How does a binder grip a surface where acidic and basic side chains lie among glycines and alanines? The charges need suitable partners, while the small residues offer little but backbone and shallow packing. This site, on a cupin domain-containing protein from Myxococcota, poses that problem to a nanobody. Every structure and every verdict on binding here comes from computation, not measurement.

Target: MQIGHGPPSRRQAMFGGHGEVLVWDLLAGQPAAPFTSVLSCVLEAGGHVGRHVQQRDSEIVVGLTGCGEATVDGRAQPFGPGTVVFLPFRSTLELRNERADAPLRYLIVKATPAASEPKPAPARDDEPPER

Starting nanobody, the first reference: EVQLVESGGGLVQPGGSLRLSCAASGSISNITFMAWYRQAPGKGRELVAGIFDTGKTLYADSVKGRFTISRDNAKNTLYLQMNSLRPEDTAVYYCAFKAGGGSIRKGSDYWGQGTLVTVSS

Backbone model:
Amino acid sequence: MQIGHGPPSRRQAMFGGHGEVLVWDLLAGQPAAPFTSVLSCVLEAGGHVGRHVQQRDSEIVVGLTGCGEATVDGRAQPFGPGTVVFLPFRSTLELRNERADAPLRYLIVKATPAASEPKPAPARDDEPPER
Amino acid sequence: EVQLVESGGGLVQPGGSLRLSCAASGSISNITFMAWYRQAPGKGRELVAGIFDTGKTLYADSVKGRFTISRDNAKNTLYLQMNSLRPEDTAVYYCAFKAGGGSIRKGSDYWGQGTLVTVSS
Repeated sequence: MQIGHGPPSRRQAMFGGHGEVLVWDLLAGQPAAPFTSVLSCVLEAGGHVGRHVQQRDSEIVVGLTGCGEATVDGRAQPFGPGTVVFLPFRSTLELRNERADAPLRYLIVKATPAASEPKPAPARDDEPPER
Repeated sequence: EVQLVESGGGLVQPGGSLRLSCAASGSISNITFMAWYRQAPGKGRELVAGIFDTGKTLYADSVKGRFTISRDNAKNTLYLQMNSLRPEDTAVYYCAFKAGGGSIRKGSDYWGQGTLVTVSS
């Protein structure tokens, strides 16, 4: 598995936001416990991934290229190359691409919550891997 | 049926200025992004300037320092002040408002029909 290889899924207006997100599922169904997903993502220029709760997993988001803003539990911070954001189970994330002419590229790693956390509910709706 | 209506386009000489306006025909709730796009003949539509509901603005590199996006919150009106215009700014300019739909619903996009800006001697 390699970052940026194979066809992406295309998502529009994720979580009540706007714009396109390209998603590569780098695990592609391979067992990798405790990791549940490894995603390579591209948020289009000016795009917005709306605020959403980590309902099943804990998540690490790593900025690769571009310039944007991550809002974690209501607190905004710059997000770009080398930025690492930890999202515990039940935290919220919102992303904005603050460039008009460049994509925002990032990596997402999802894992099962710590054993002391309540187990996540089964998937109830909607969107595969990018959560 | 809410529609966006652009105005303020026209013919202007290089170095001139224009101010574009965009108004909605009705109320739109939960607007999260307002933006101007443009499409030159034979080219794809590109984002020129945008303003998020947080107030943060963004600009294409080709227009930074020359264009200013602004809004009038009381009237749900979006503006684009275009200064130091160049022939490469010639395009149809489109206004877009993006409204949120909630965590599991997609947002709604509203677009204007466009206003032509021609920069020529």

Residues are numbered sequentially along each chain, not by an antibody scheme. Every swap is in the binder.

Claim: the variant with F33G, F52W, S103R and R105I binds better than the reference. Agree or disagree?

Prediction: Disagree; it binds far worse, with no reliable pose. In the reference, Phe33 (CDR1) and Phe52 (CDR2) lie against the target's His18, and Phe52 also meets Arg96. Removing one ring and enlarging the other may spoil that fit, though the CDR3 swaps could contribute.

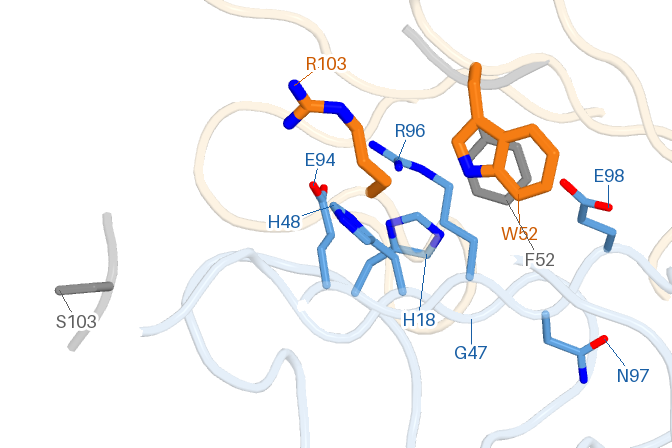
F52W and S103R overlaid on the reference pose near target His18, Arg96 and Glu98, with old side chains gray, new ones orange and target residues blue. These views use one predicted model apiece and draw its polar contacts as dashes; the text follows the consensus of the predictions, so the two can differ.

Can you tell whether F33Y, T54S, G102F and S103V together affect binding?

Prediction: They seem to: binding weakens sharply, and no dependable pose emerges. Tyrosine adds a hydroxyl to the ring beside the target's His18, and phenylalanine replaces a flexible glycine near its Gly16. Neither can be singled out.

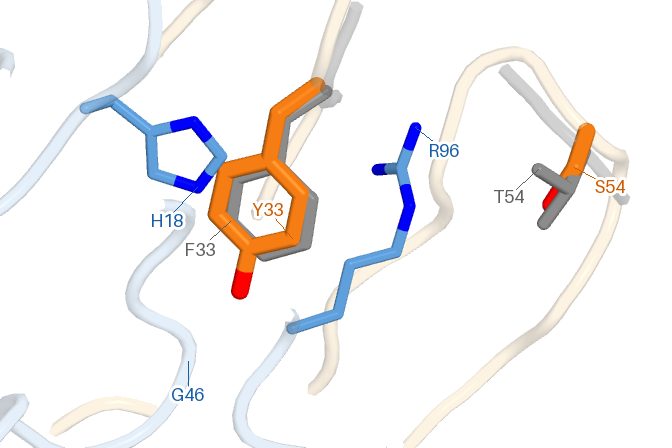
F33Y and T54S with target His18, Gly46 and Arg96.

Does I104Y leave affinity intact?

Prediction: No, affinity drops steeply. Ile104, in CDR3, only grazes the target's Asp125 and Asp126, so its contacts do not explain why the model can no longer place the binder reliably.

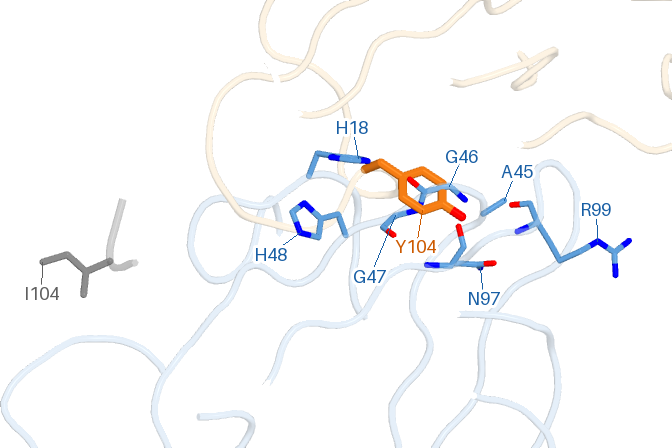
I104Y overlaid on the reference pose near target His18, His48 and Arg99.

Which binds more tightly, the reference or the variant with F33L, L58P, G100D and I104V?

Prediction: The reference, by far; the variant's placement is uncertain. Leu58 normally rests against the target's Glu98 and Ala100. Proline could distort the backbone there, but the ring at position 33 disappears too, so the cause stays open.

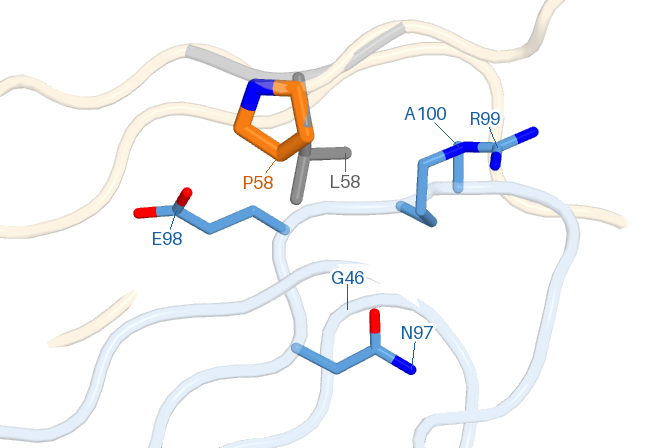
L58P overlaid on the reference pose near target Glu98, Arg99 and Ala100.

Claim: R105K makes a better binder. Agree or disagree?

Prediction: Disagree; it binds much worse and has no trustworthy pose. Lysine keeps the positive charge, and Arg105 only brushes the target's Gly16, so the contacts offer no explanation.

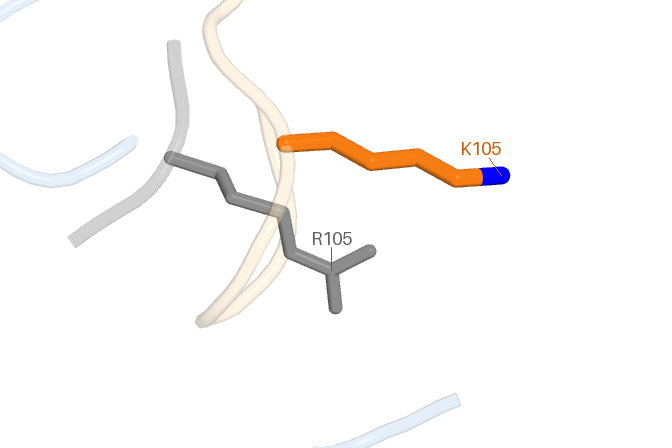
R105K, with no target residue close enough to be drawn.

Do F33L, L58N, K98N and S103W together affect binding?

Prediction: They seem to: binding weakens greatly, leaving no credible pose. The binder's Phe33 and Lys98 both lean on the target's His18, and Leu58 covers its Ala100. Smaller or more polar replacements plausibly erode both patches.

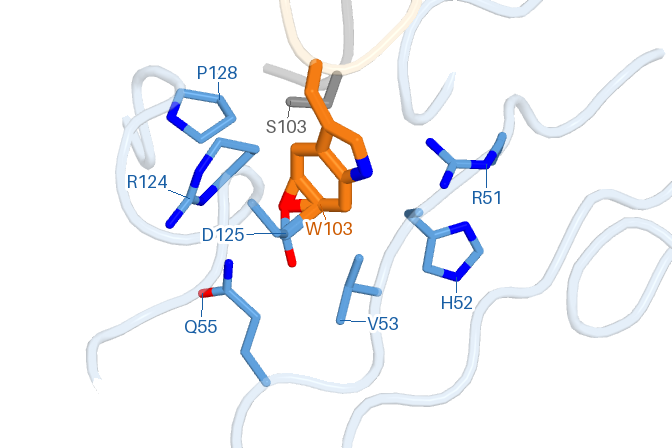
S103W with target Arg51, His52, Val53 and Asp125.

Does affinity survive D53N?

Prediction: No, it falls steeply, and the pose becomes unreliable. Asp53, in CDR2, forms a salt bridge with the target's Arg96. Asparagine is similar in size but neutral, which suggests that the charge matters.

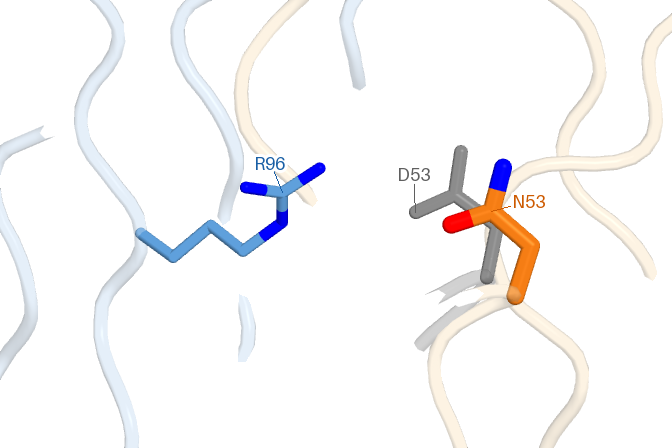
D53N overlaid on the reference pose beside target Arg96.

Compare the F33W, F52V, S103Y, R105L variant with the reference: which binds more tightly?

Prediction: The reference, by a wide margin; the variant finds no convincing pose. Position 33 grows and position 52 shrinks, perhaps upsetting the fit around the target's His18, but the CDR3 swaps prevent a clean attribution.

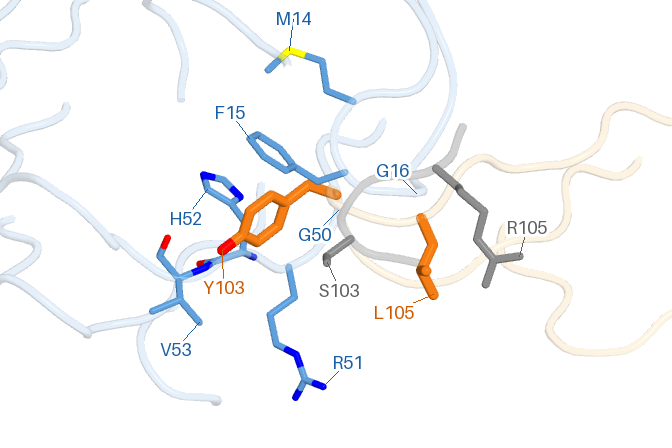
S103Y and R105L overlaid on the reference pose near target Phe15, Gly16 and Arg51.

Claim: F33Y, T54R, K56H and G107Q together improve on the reference. Agree or disagree?

Prediction: Disagree; binding is far worse and the pose uncertain. Lys56 pairs with the target's Glu98, a role that mostly neutral histidine suits poorly. Arg54 also brings positive charge near the target's Arg96. Either could contribute.

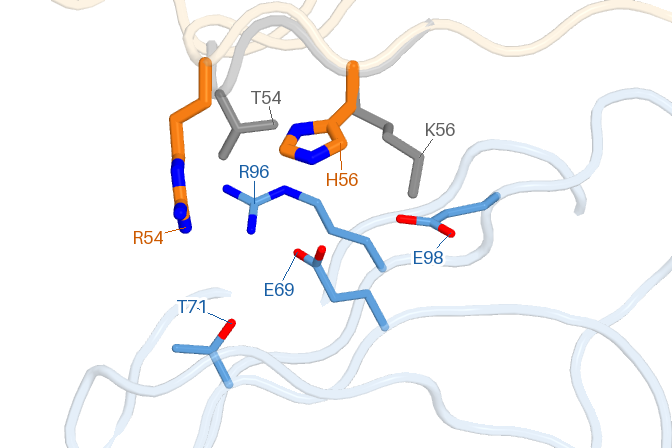
T54R and K56H overlaid on the reference pose near target Glu69, Arg96 and Glu98.

Does combining T32Y, K56Y, G100H and G101T affect binding?

Prediction: It seems to: binding weakens markedly, without a dependable pose. Tyr56 cannot form a salt bridge with the target's Glu98, and replacing glycines near its Gly16 may stiffen CDR3. These effects cannot be separated from that of Tyr32.

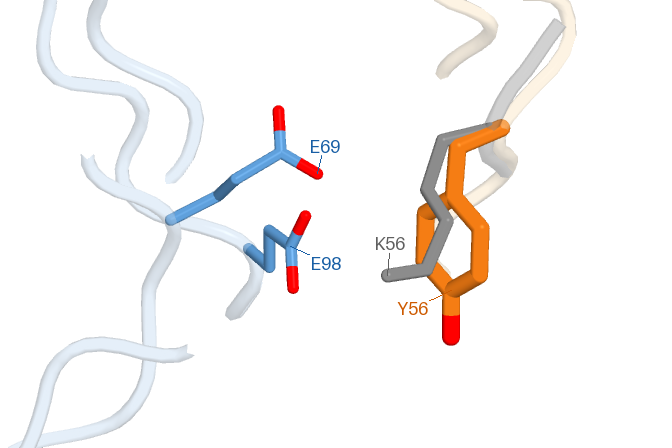
K56Y overlaid on the reference pose near target Glu69 and Glu98.

Does T32I leave affinity intact?

Prediction: No, affinity actually increases. Thr32, in CDR1, only skims the target's His18 and His48, whereas Ile32 settles against Gly17 and His18. Isoleucine keeps threonine's branched shape but adds nonpolar surface, which likely suits this shallow loop. The gain comes even though the binder's Phe52 loses touch with His18. This variant becomes the reference.

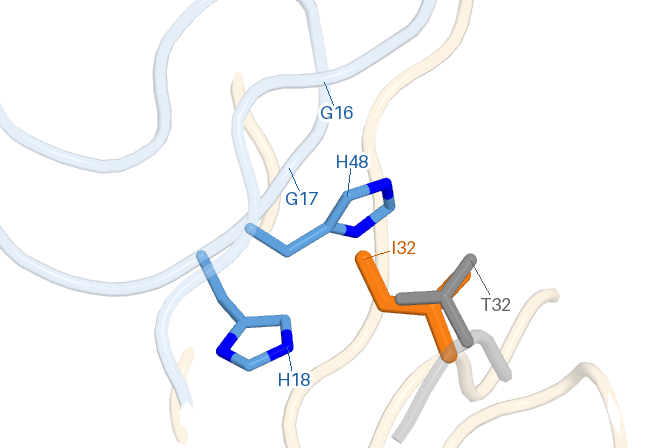
T32I with target Gly16, Gly17, His18 and His48.

Which binds more tightly, the new reference or its I104Y variant?

Prediction: Neither; they look about equivalent. Neither isoleucine nor tyrosine holds a lasting target contact here. The swap that was so costly alongside Thr32 is tolerated alongside Ile32, but it is not carried forward.

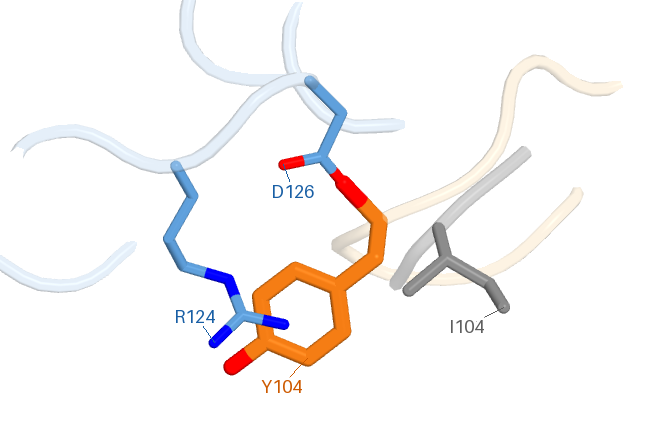
I104Y with target Arg124 and Asp126.

Claim: the D53S variant is a better binder. Agree or disagree?

Prediction: Disagree; it binds far worse and cannot be placed reliably. Serine, like asparagine, can make hydrogen bonds but cannot balance the charge of the target's Arg96. Both results point to the salt bridge.

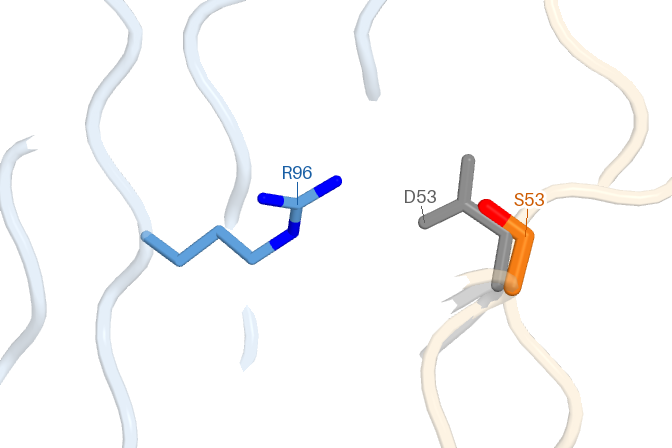
D53S with target Arg96.

Can you tell whether S103D, I104Y, R105K and S108T together affect binding?

Prediction: They seem to: binding improves greatly. Unlike Ile104, Tyr104 now lies against the target's Phe15, and its backbone hydrogen-bonds to that of Gly16. Lys105 just reaches Gly16, while Asp103 and Thr108, like the serines they replace, make no lasting contact.

I104Y alone brought no gain, so the accompanying swaps may shape CDR3 to present the ring, though no single swap can take the credit. All four are carried into the new reference.

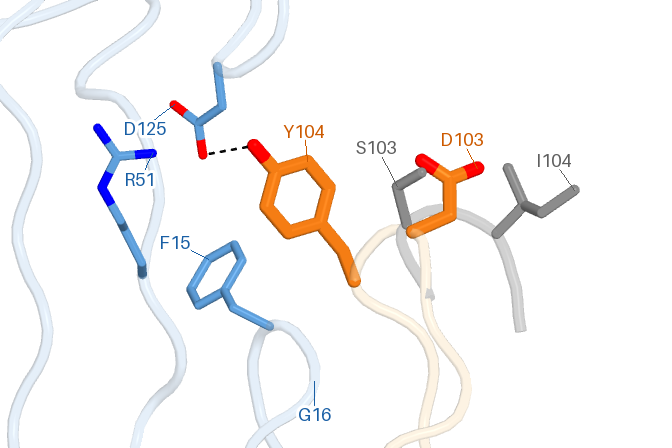
I104Y and S103D near target Phe15, Gly16, Arg51 and Asp125, with the old binder overlaid on the new pose.

Is affinity preserved with F33W, F52L, K56Q and Y59L?

Prediction: No, it drops heavily, and the pose is in doubt. In this reference, Phe52 sits against the target's Gly46, Arg96 and Glu98, while Lys56 forms salt bridges with Glu69 and Glu98. Losing that ring and that charge could both hurt, as could extra bulk beside His18.

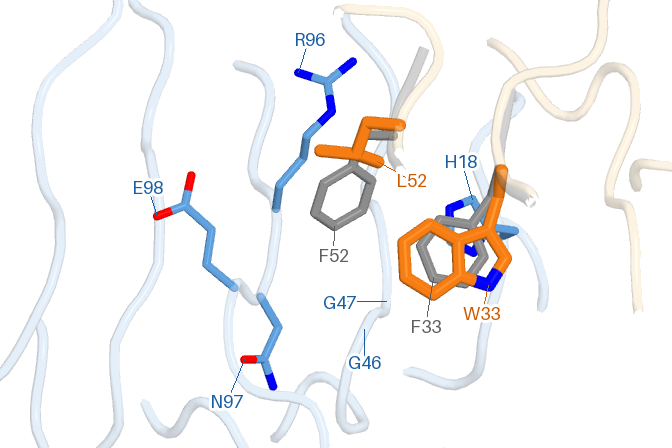
F52L and F33W overlaid on the reference pose near target His18, Gly46, Arg96 and Glu98.

Compare the I32M, T54I, G100Y, Y104E variant with the reference: which binds more tightly?

Prediction: The reference, by far; the variant lacks a credible pose. Glutamate removes the ring that meets the target's Phe15, and methionine replaces the branched side chain on Gly17 and His18. Both are plausible causes, but neither is isolated.

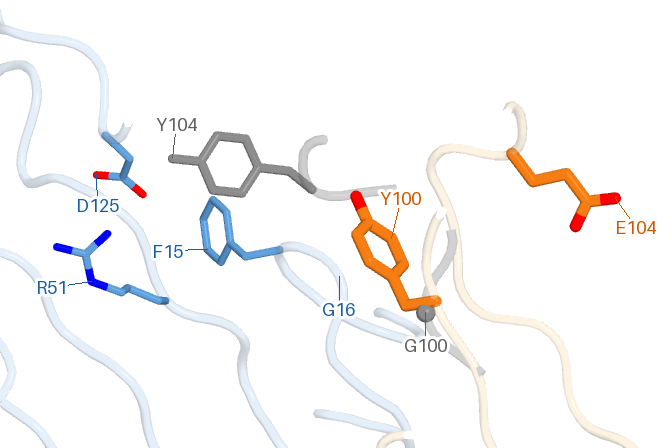
Y104E and G100Y overlaid on the reference pose near target Phe15, Gly16, Arg51 and Asp125.

The best design overall carries T32I, S103D, I104Y, R105K and S108T. It has a confidently modelled interface and is predicted to bind far better than the starting nanobody.

Final sequence: EVQLVESGGGLVQPGGSLRLSCAASGSISNIIFMAWYRQAPGKGRELVAGIFDTGKTLYADSVKGRFTISRDNAKNTLYLQMNSLRPEDTAVYYCAFKAGGGDYKKGTDYWGQGTLVTVSS

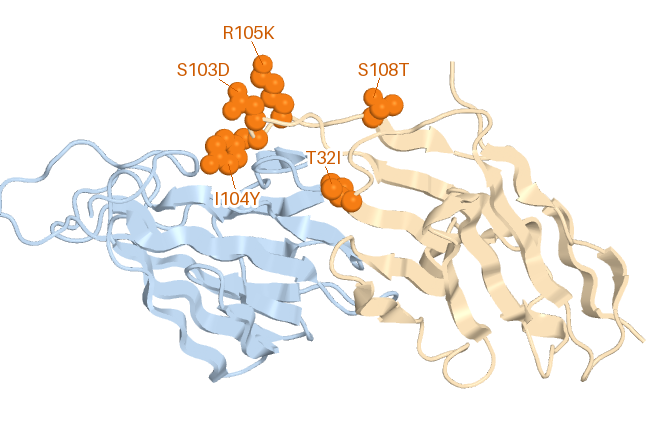
The final complex, with the target pale blue, the binder pale orange and side chains that differ from the start as orange spheres.

On the target's loop from Phe15 to His18, the predictions favor close packing: branched, nonpolar Ile32 against Gly17 and His18, with Phe33 and Lys98 also on His18. Aromatic Tyr104 meets Phe15 and the Gly16 backbone, but only in the company of the other CDR3 swaps.

On the charged patch, they favor complementary partners: an acid at binder position 53 for the target's Arg96, and lysine at 56 for Glu69 and Glu98, flanked by the nonpolar Phe52 and Leu58. In the framework, Leu47 meets the target's Ala100, and Asp61 pairs with Arg99 despite the nearby like charge of Asp101; neither is varied.

The clearest thing to avoid is neutralizing Asp53. Variants that replace Phe33, Phe52, Lys56, Leu58 or the CDR3 glycines are also predicted to bind far worse, though always with other swaps present. Positions 104 and 105 are best judged in context, since the same swaps appear in both large predicted losses and a large predicted gain.